The target is UPF0398 protein UAU_04278, from Enterococcus.

Target sequence: MAEIIKRLYISGYQSFEMGVFNQKDPRVTIIKKVLKRELKNYLENGLEWVMTGGNLGCEIWAGQVAWELKEEYPELKLAIIFPFEEFGGKWNEANQLLLTELQGKADFVDSVSHHPYQNPVQFRNYTQFMLQHTDAALLVYDPEFPGKTKFLLSSIEKFQEQNDYLLQTISMDDLENSYDLDDSV

Starting minibinder sequence: QNLFSFGGHKIEFAKAMAKKLAKLSPEEAEKKAEDAGVDPKLKAKIVSQVKFYKKKKGEISFKKLVKFIATVGEPEDLFNQLQRVVNMIPNN

Predicted complex (target, then binder):
Amino acid sequence: MAEIIKRLYISGYQSFEMGVFNQKDPRVTIIKKVLKRELKNYLENGLEWVMTGGNLGCEIWAGQVAWELKEEYPELKLAIIFPFEEFGGKWNEANQLLLTELQGKADFVDSVSHHPYQNPVQFRNYTQFMLQHTDAALLVYDPEFPGKTKFLLSSIEKFQEQNDYLLQTISMDDLENSYDLDDSV
Amino acid sequence: QNLFSFGGHKIEFAKAMAKKLAKLSPEEAEKKAEDAGVDPKLKAKIVSQVKFYKKKKGEISFKKLVKFIATVGEPEDLFNQLQRVVNMIPNN
């Protein structure tokens, strides 16, 4: 039986982990280009929902890409799910603007915990919710630079022990090589 | 060009976080850590490191701040806490 991926969880490095503090950084453009290409492949094979969090970096960039793709794929839906209420509410104004602009474009916005941050259990419950409500994950992740994303990878691998769940990673080498791919014929 | 090649070295992200923390006074660091819900032990360490940097200022004290960040963030919970503080600090 062919597995149709209808709900895709997208995550990866946060912008600060890569030292990206300016949205004009060329790494942002490259990451969004690769995410768009991969999302188009999923969309051509039945994808209905992109689900992501609100973390600065790959999650926000994935949400932006999903919004852009609605022009070509009007049935695509975007869900932004937070681990707790008031997520990002203490960020600086520029960072908050990135999040609030994306929230205004999402088809669904909610928080797993209906309280502000209280303790780390809220992050564990969030990860379980995202895995249980999606069919696959697409992670911008490289084992040579594990960062915070290594914890999500470990959670997915554990979830896969008991669940039929797909994981695709985009490594730093994948990002670097895609920089020139359009010119090959 | 190797925009995404980190060579397996964690120091570059720690430098970026150190630059943001270096902008704070010790009082600002304490306030932001409280607002981020940071564990009291981590808050005390952050404030102490910012105090040391502000007193000595220079390449050596900056390198100590970088080393602190590189070593404190190993447990996921402490890494998440530090990240929340950093996200409150203005971009450049």

All structures and binding outcomes here were predicted by computer, and none was measured.

The first candidate, L3V+K10F+K20E, was a poorer predicted binder than the starting design, which remained the template. In the binder's N-terminal loop, L3 had rested against target P26 and R27, while K10 grazed target F145. In helix 1, K20 had lain against target F21. The candidate could not be placed reliably on the target, so its contacts could not explain the decline.

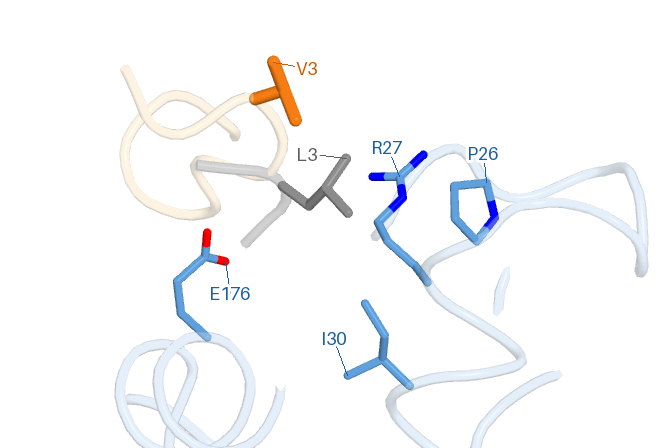
L3V overlaid on the earlier pose near target P26, R27, I30 and E176, with the old side chain gray, the new one orange and target residues blue. Only one of the repeated predictions is pictured each time, with dashes for its possible hydrogen bonds; the text goes by what most predictions agree on, which may be fewer bonds.

Q81E, in binder helix 5, improved predicted binding and was carried forward. The glutamine had made no consistent contact, whereas the glutamate hydrogen-bonded to target Y117 and lay against that ring and P120. A carboxylate is a good acceptor for a tyrosine hydroxyl, which may explain the gain. Nearby, binder D77 gained a salt bridge to target R124 and binder R84 reached target F123, although some packing elsewhere was lost.

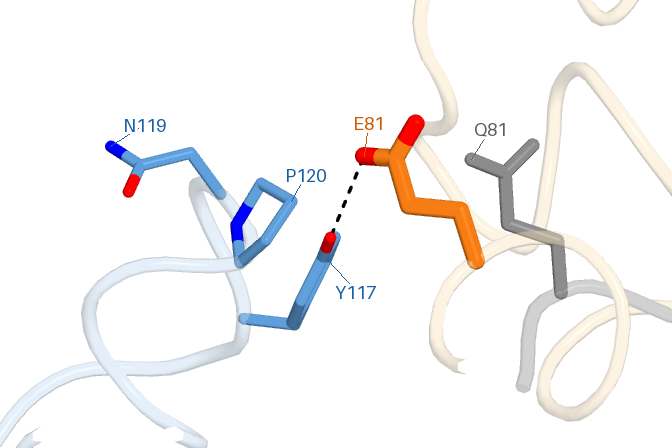
Q81E with target Y117, N119 and P120.

With F4Y, predicted binding was essentially unchanged, and the template was kept. The loop phenylalanine had nestled among target R27, I30, I31, M172 and L175, with a backbone hydrogen bond to E176. Tyrosine only brushed E176, perhaps because its hydroxyl suited this largely nonpolar patch poorly. New contacts from binder F6 to target R27 and binder F13 to target F16 may have compensated.

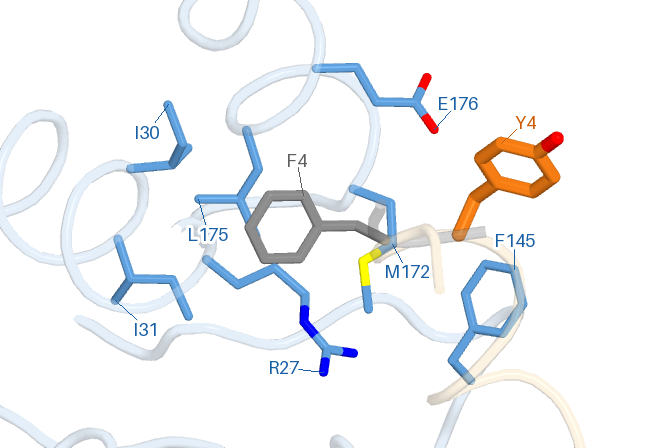
F4Y with target R27, I30, I31, M172, L175 and E176.

H9Y+N80W+E81N was expected to hurt binding and was dropped. Binder loop residue 9 moved from target E144, F145 and P146 to E17 and M18, hydrogen-bonding to the E17 backbone. In helix 5, W80 still touched target F123 but lacked the asparagine's hydrogen bond to target K148. The shorter, neutral N81 hardly reached target Y117. Losing these polar contacts was a plausible cost, though no substitution was isolated.

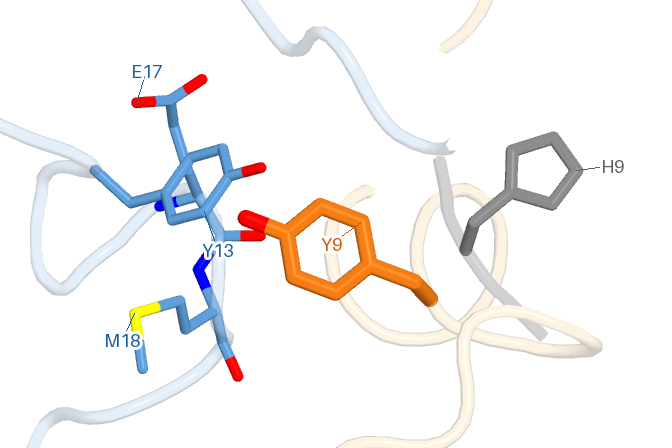
H9Y near target Y13, E17 and M18, with the old binder overlaid on the new pose.

G37V greatly reduced predicted binding, so the template stood. This binder loop glycine had only skimmed target Y117 and Q118, and the candidate had no reliable pose. Glycine permits backbone angles that a branched valine resists, so the substitution may have distorted the loop.

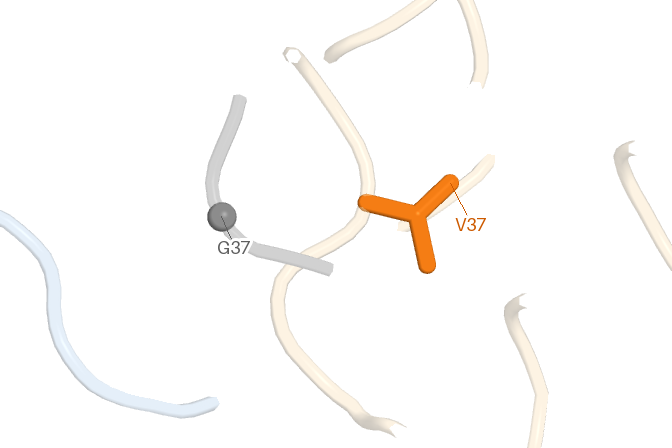
G37V overlaid on the earlier pose, with no target residue close enough to draw.

A16I made no appreciable difference to predicted binding and was not kept. The helix 1 alanine had touched target F16, and the larger isoleucine reached target F21 as well. There appeared to be room for more hydrophobic bulk here, but little reward for it.

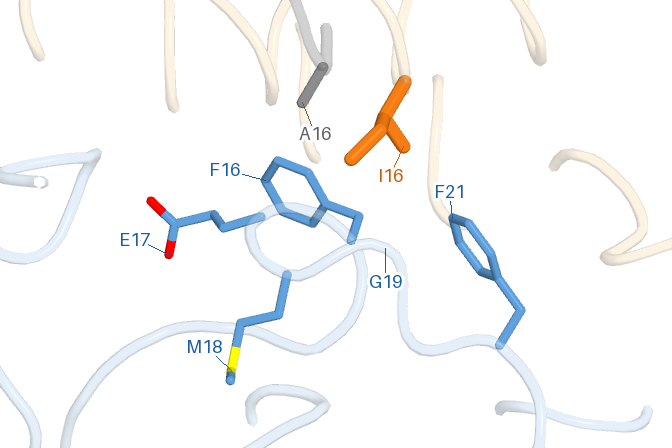
A16I with target F16, E17, M18, G19 and F21.

Combining D77E+F79I+Q83N in helix 5 gave a poorer predicted binder, which was set aside. E77 lost the aspartate's contact with target P120 and its salt bridge to R124. I79 touched target F16, whereas the phenylalanine had lain against K148 and F151. N83 stayed beside target F16 and added a hydrogen bond to Q14, but binder E81 lost its hold on target Y117. The damage seemed to be spread along the helix.

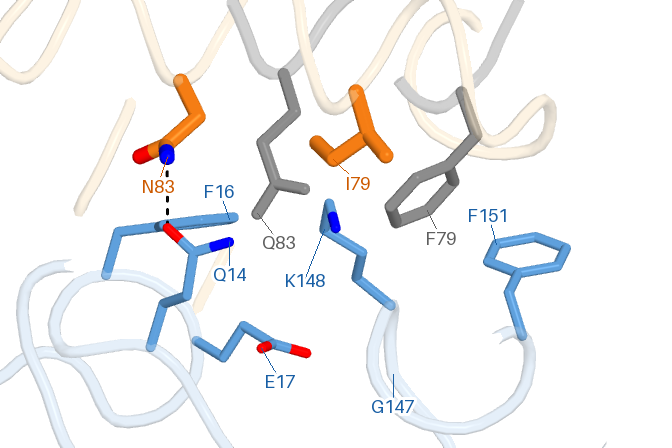
Q83N and F79I with target Q14, F16, E17, K148 and F151.

Q83S was a better predicted binder and became the template. Both the old and new side chains touched target F16 from helix 5, and the only added contact was between binder K20 and target F21. The small serine may have let the helix settle more comfortably, but the contacts offered no clear explanation.

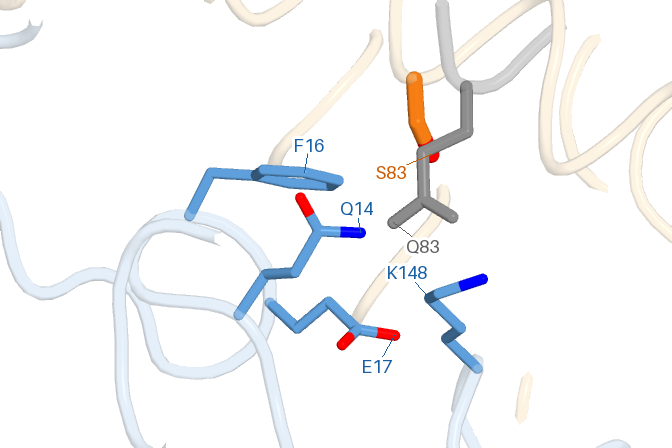
Q83S with target Q14, F16, E17 and K148.

Predicted binding improved with E12Y+K15Y+R84M, and all three substitutions were carried forward. In helix 1, E12 had scarcely met target F145, while Y12 spread across E17, M18 and F145. This replaced a negative charge near target E17 with a ring suited to nonpolar neighbours. Position 15 made no lasting contact either way. In helix 5, M84 kept the arginine's contacts with target Y117 and F123 but lost target F84. Flexible, uncharged methionine suits aromatic surroundings, although the credit could not be divided.

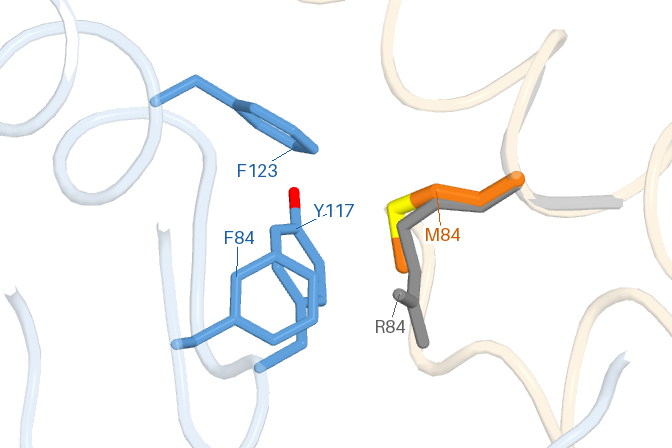
R84M with target F84, Y117 and F123.

F4V+D77E+S83H was a much poorer predicted binder and was discarded. In the binder loop, the smaller V4 left target I31, M172, L175 and E176 and sat by P26, R27, I30 and Y179, while binder F6 moved toward the vacated patch. In helix 5, E77 preserved the salt bridge to target R124 this time. H83 kept a hydrogen bond to target Q14 that serine had made in the current template, and also pressed against E17 and K148. The displaced loop or crowding at position 83 could have been responsible.

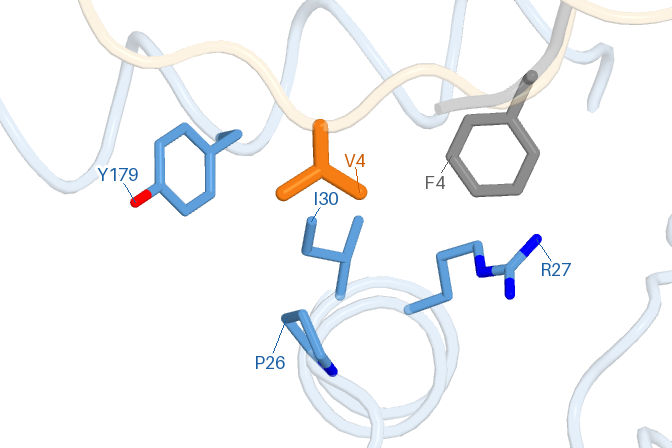
F4V near target P26, R27, I30 and Y179, with the old binder overlaid on the new pose.

Predicted binding fell sharply with F4Y+E76Y+N87K, leaving the template in place. Besides the loop's F4 contacts, this altered helix 5, where E76 had touched target F151 and N87 had hydrogen-bonded to target Q14 amid F16, L56 and W91. No dependable pose emerged. Because F4Y alone had been tolerated earlier, suspicion fell on the other substitutions, particularly the long, charged lysine in the asparagine's snug site.

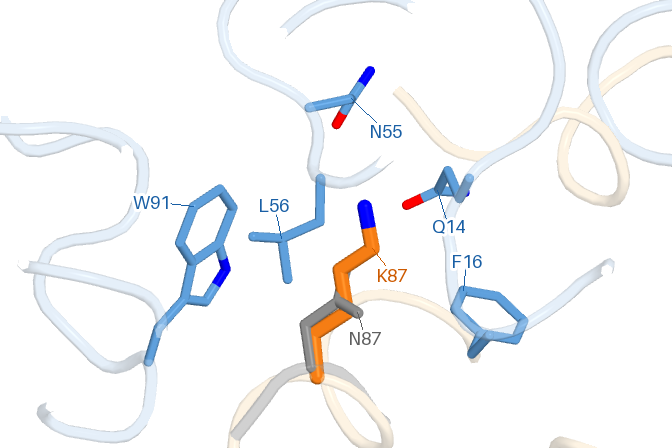
N87K overlaid on the earlier pose near target Q14, F16, N55, L56 and W91.

E30K+K56A+P75D was expected to help binding and became the template. Binder positions 30 and 56, in helices 2 and 3, had no persistent target contact before or after. Position 75, in the loop preceding helix 5, only grazed target F151 in both designs. Elsewhere, binder K10 gained contact with target E144, and binder F13 with target E17 and F145. Any benefit was probably indirect, perhaps because aspartate can stabilize the start of a helix.

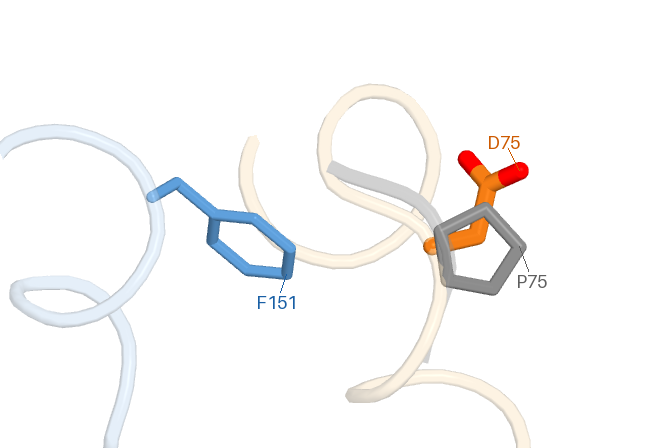
P75D with target F151.

K10E+F79L+P90D left predicted binding about where it was and was not adopted. Loop residue K10 had touched target E144, whereas the like-charged E10 made only glancing contact. In helix 5, L79 retained target K148 but lost the phenylalanine's contacts with E17, G147 and F151. Position 90, in the C-terminal loop, stayed on the fringe of target N92. The contacts did not explain why these losses cost so little.

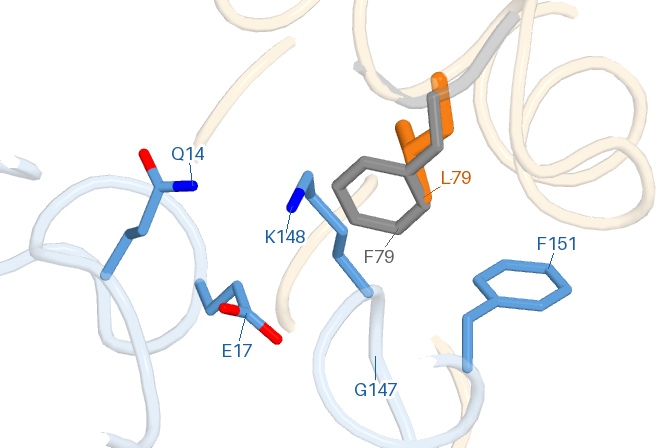
F79L with target Q14, E17, G147, K148 and F151.

L3N+E81F+M88L was expected to hurt binding severely and was rejected. The polar N3 lost the loop leucine's packing against target P26 and R27 and its backbone hydrogen bond to E176. Neighbouring binder F4 also came away from target I31, M172 and L175. In helix 5, F81 could not reproduce the hydrogen bond to target Y117 and made no stable contact, while L88 touched target K90 as methionine had. Loosening separate parts of the interface together probably accounted for the decline.

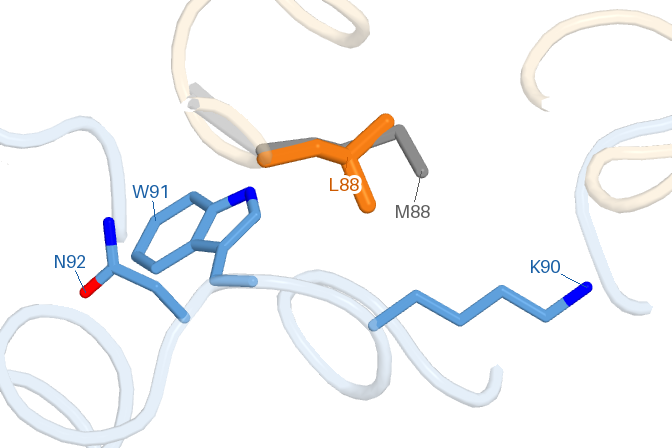
M88L with target K90, W91 and N92.

G37Q+E81S+N91F reduced predicted binding and was not retained. Loop residue Q37 gained contact with target Y117, but the short S81 in helix 5 nearly lost it. In the C-terminal loop, F91 exchanged hydrogen bonds to target N92 and N95 for packing against F21 and N95. Binder N87 also lost its backbone hydrogen bonds to those target asparagines. The added packing apparently did not make up for the missing polar contacts.

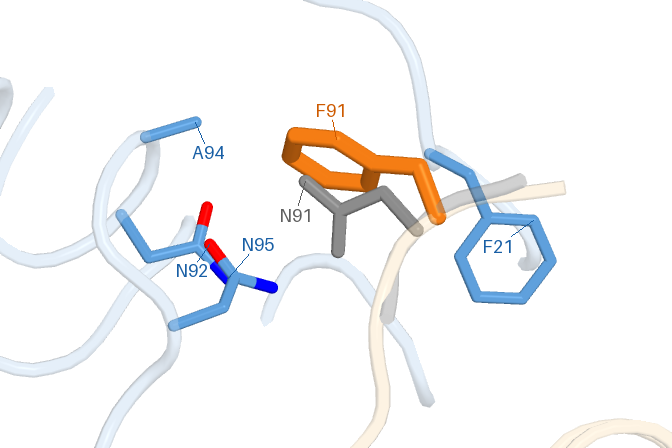
N91F with target F21, N92, A94 and N95.

For F13Y, predicted binding was about the same, and the template was kept. This helix 1 ring remained against target E17 and G147 but left F145. The hydrogen bonds from binder S83 to target Q14 and binder N91 to target N92 also disappeared. The hydroxyl seemed to be tolerated without offering anything useful.

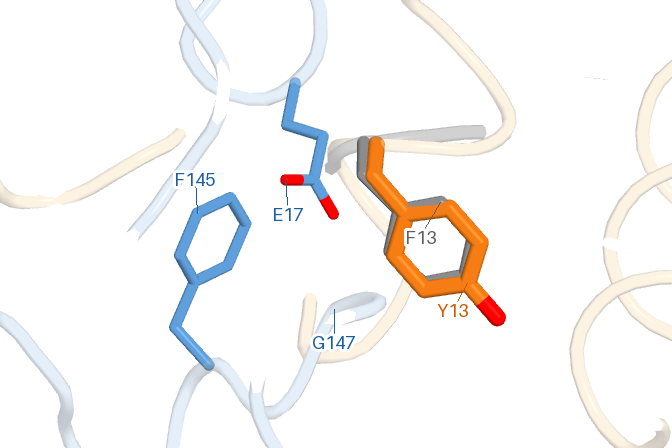
F13Y with target E17, F145 and G147.

The best design overall carried E12Y+K15Y+E30K+K56A+P75D+Q81E+Q83S+R84M. It was a far better predicted binder than the starting design, and its interface was modelled with confidence.

Final sequence: QNLFSFGGHKIYFAYAMAKKLAKLSPEEAKKKAEDAGVDPKLKAKIVSQVKFYKKAKGEISFKKLVKFIATVGEDEDLFNELSMVVNMIPNN

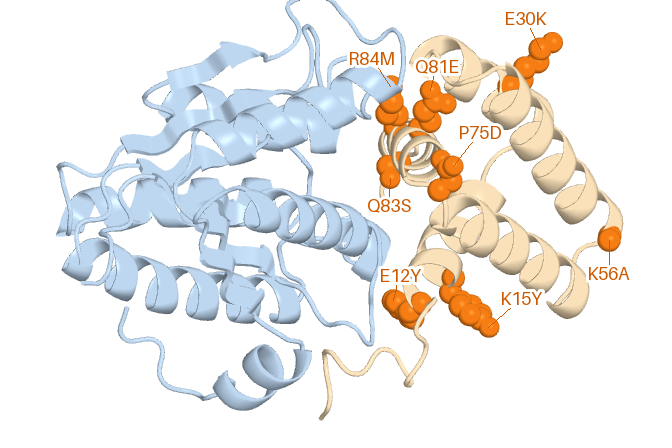
The whole final complex, with the target pale blue, the binder pale orange and side chains that differ from the start shown as orange spheres.

Taken together, the predictions favored a binder that laid helix 5 along the target with well-matched polar groups. The clearest preferences, each isolated by a single substitution, were glutamate at binder position 81, facing target Y117, and a small serine at 83, beside target Q14 and F16. The best design also paired D77 with target R124, set the nonpolar M84 against target Y117 and F123, and used N87 and N91 to hydrogen-bond with target N92 and N95.

Toward the binder's N-terminus, the predictions favored nonpolar and aromatic side chains: L3 against target P26 and R27, F4 in the patch around target I30, I31, M172 and L175, and rings at 12 and 13 near target E17 and F145. Tyrosine at 4 or 13 and isoleucine at 16 brought no predicted gain, and leucine at 79 was tolerated in combination.

The clearest thing to avoid was valine in place of binder G37. Predicted binding also fell in every candidate that replaced E81, shortened L3, lengthened D77, put valine at 4, or changed N80, N87 or N91, although those warnings came from combined substitutions and were less certain.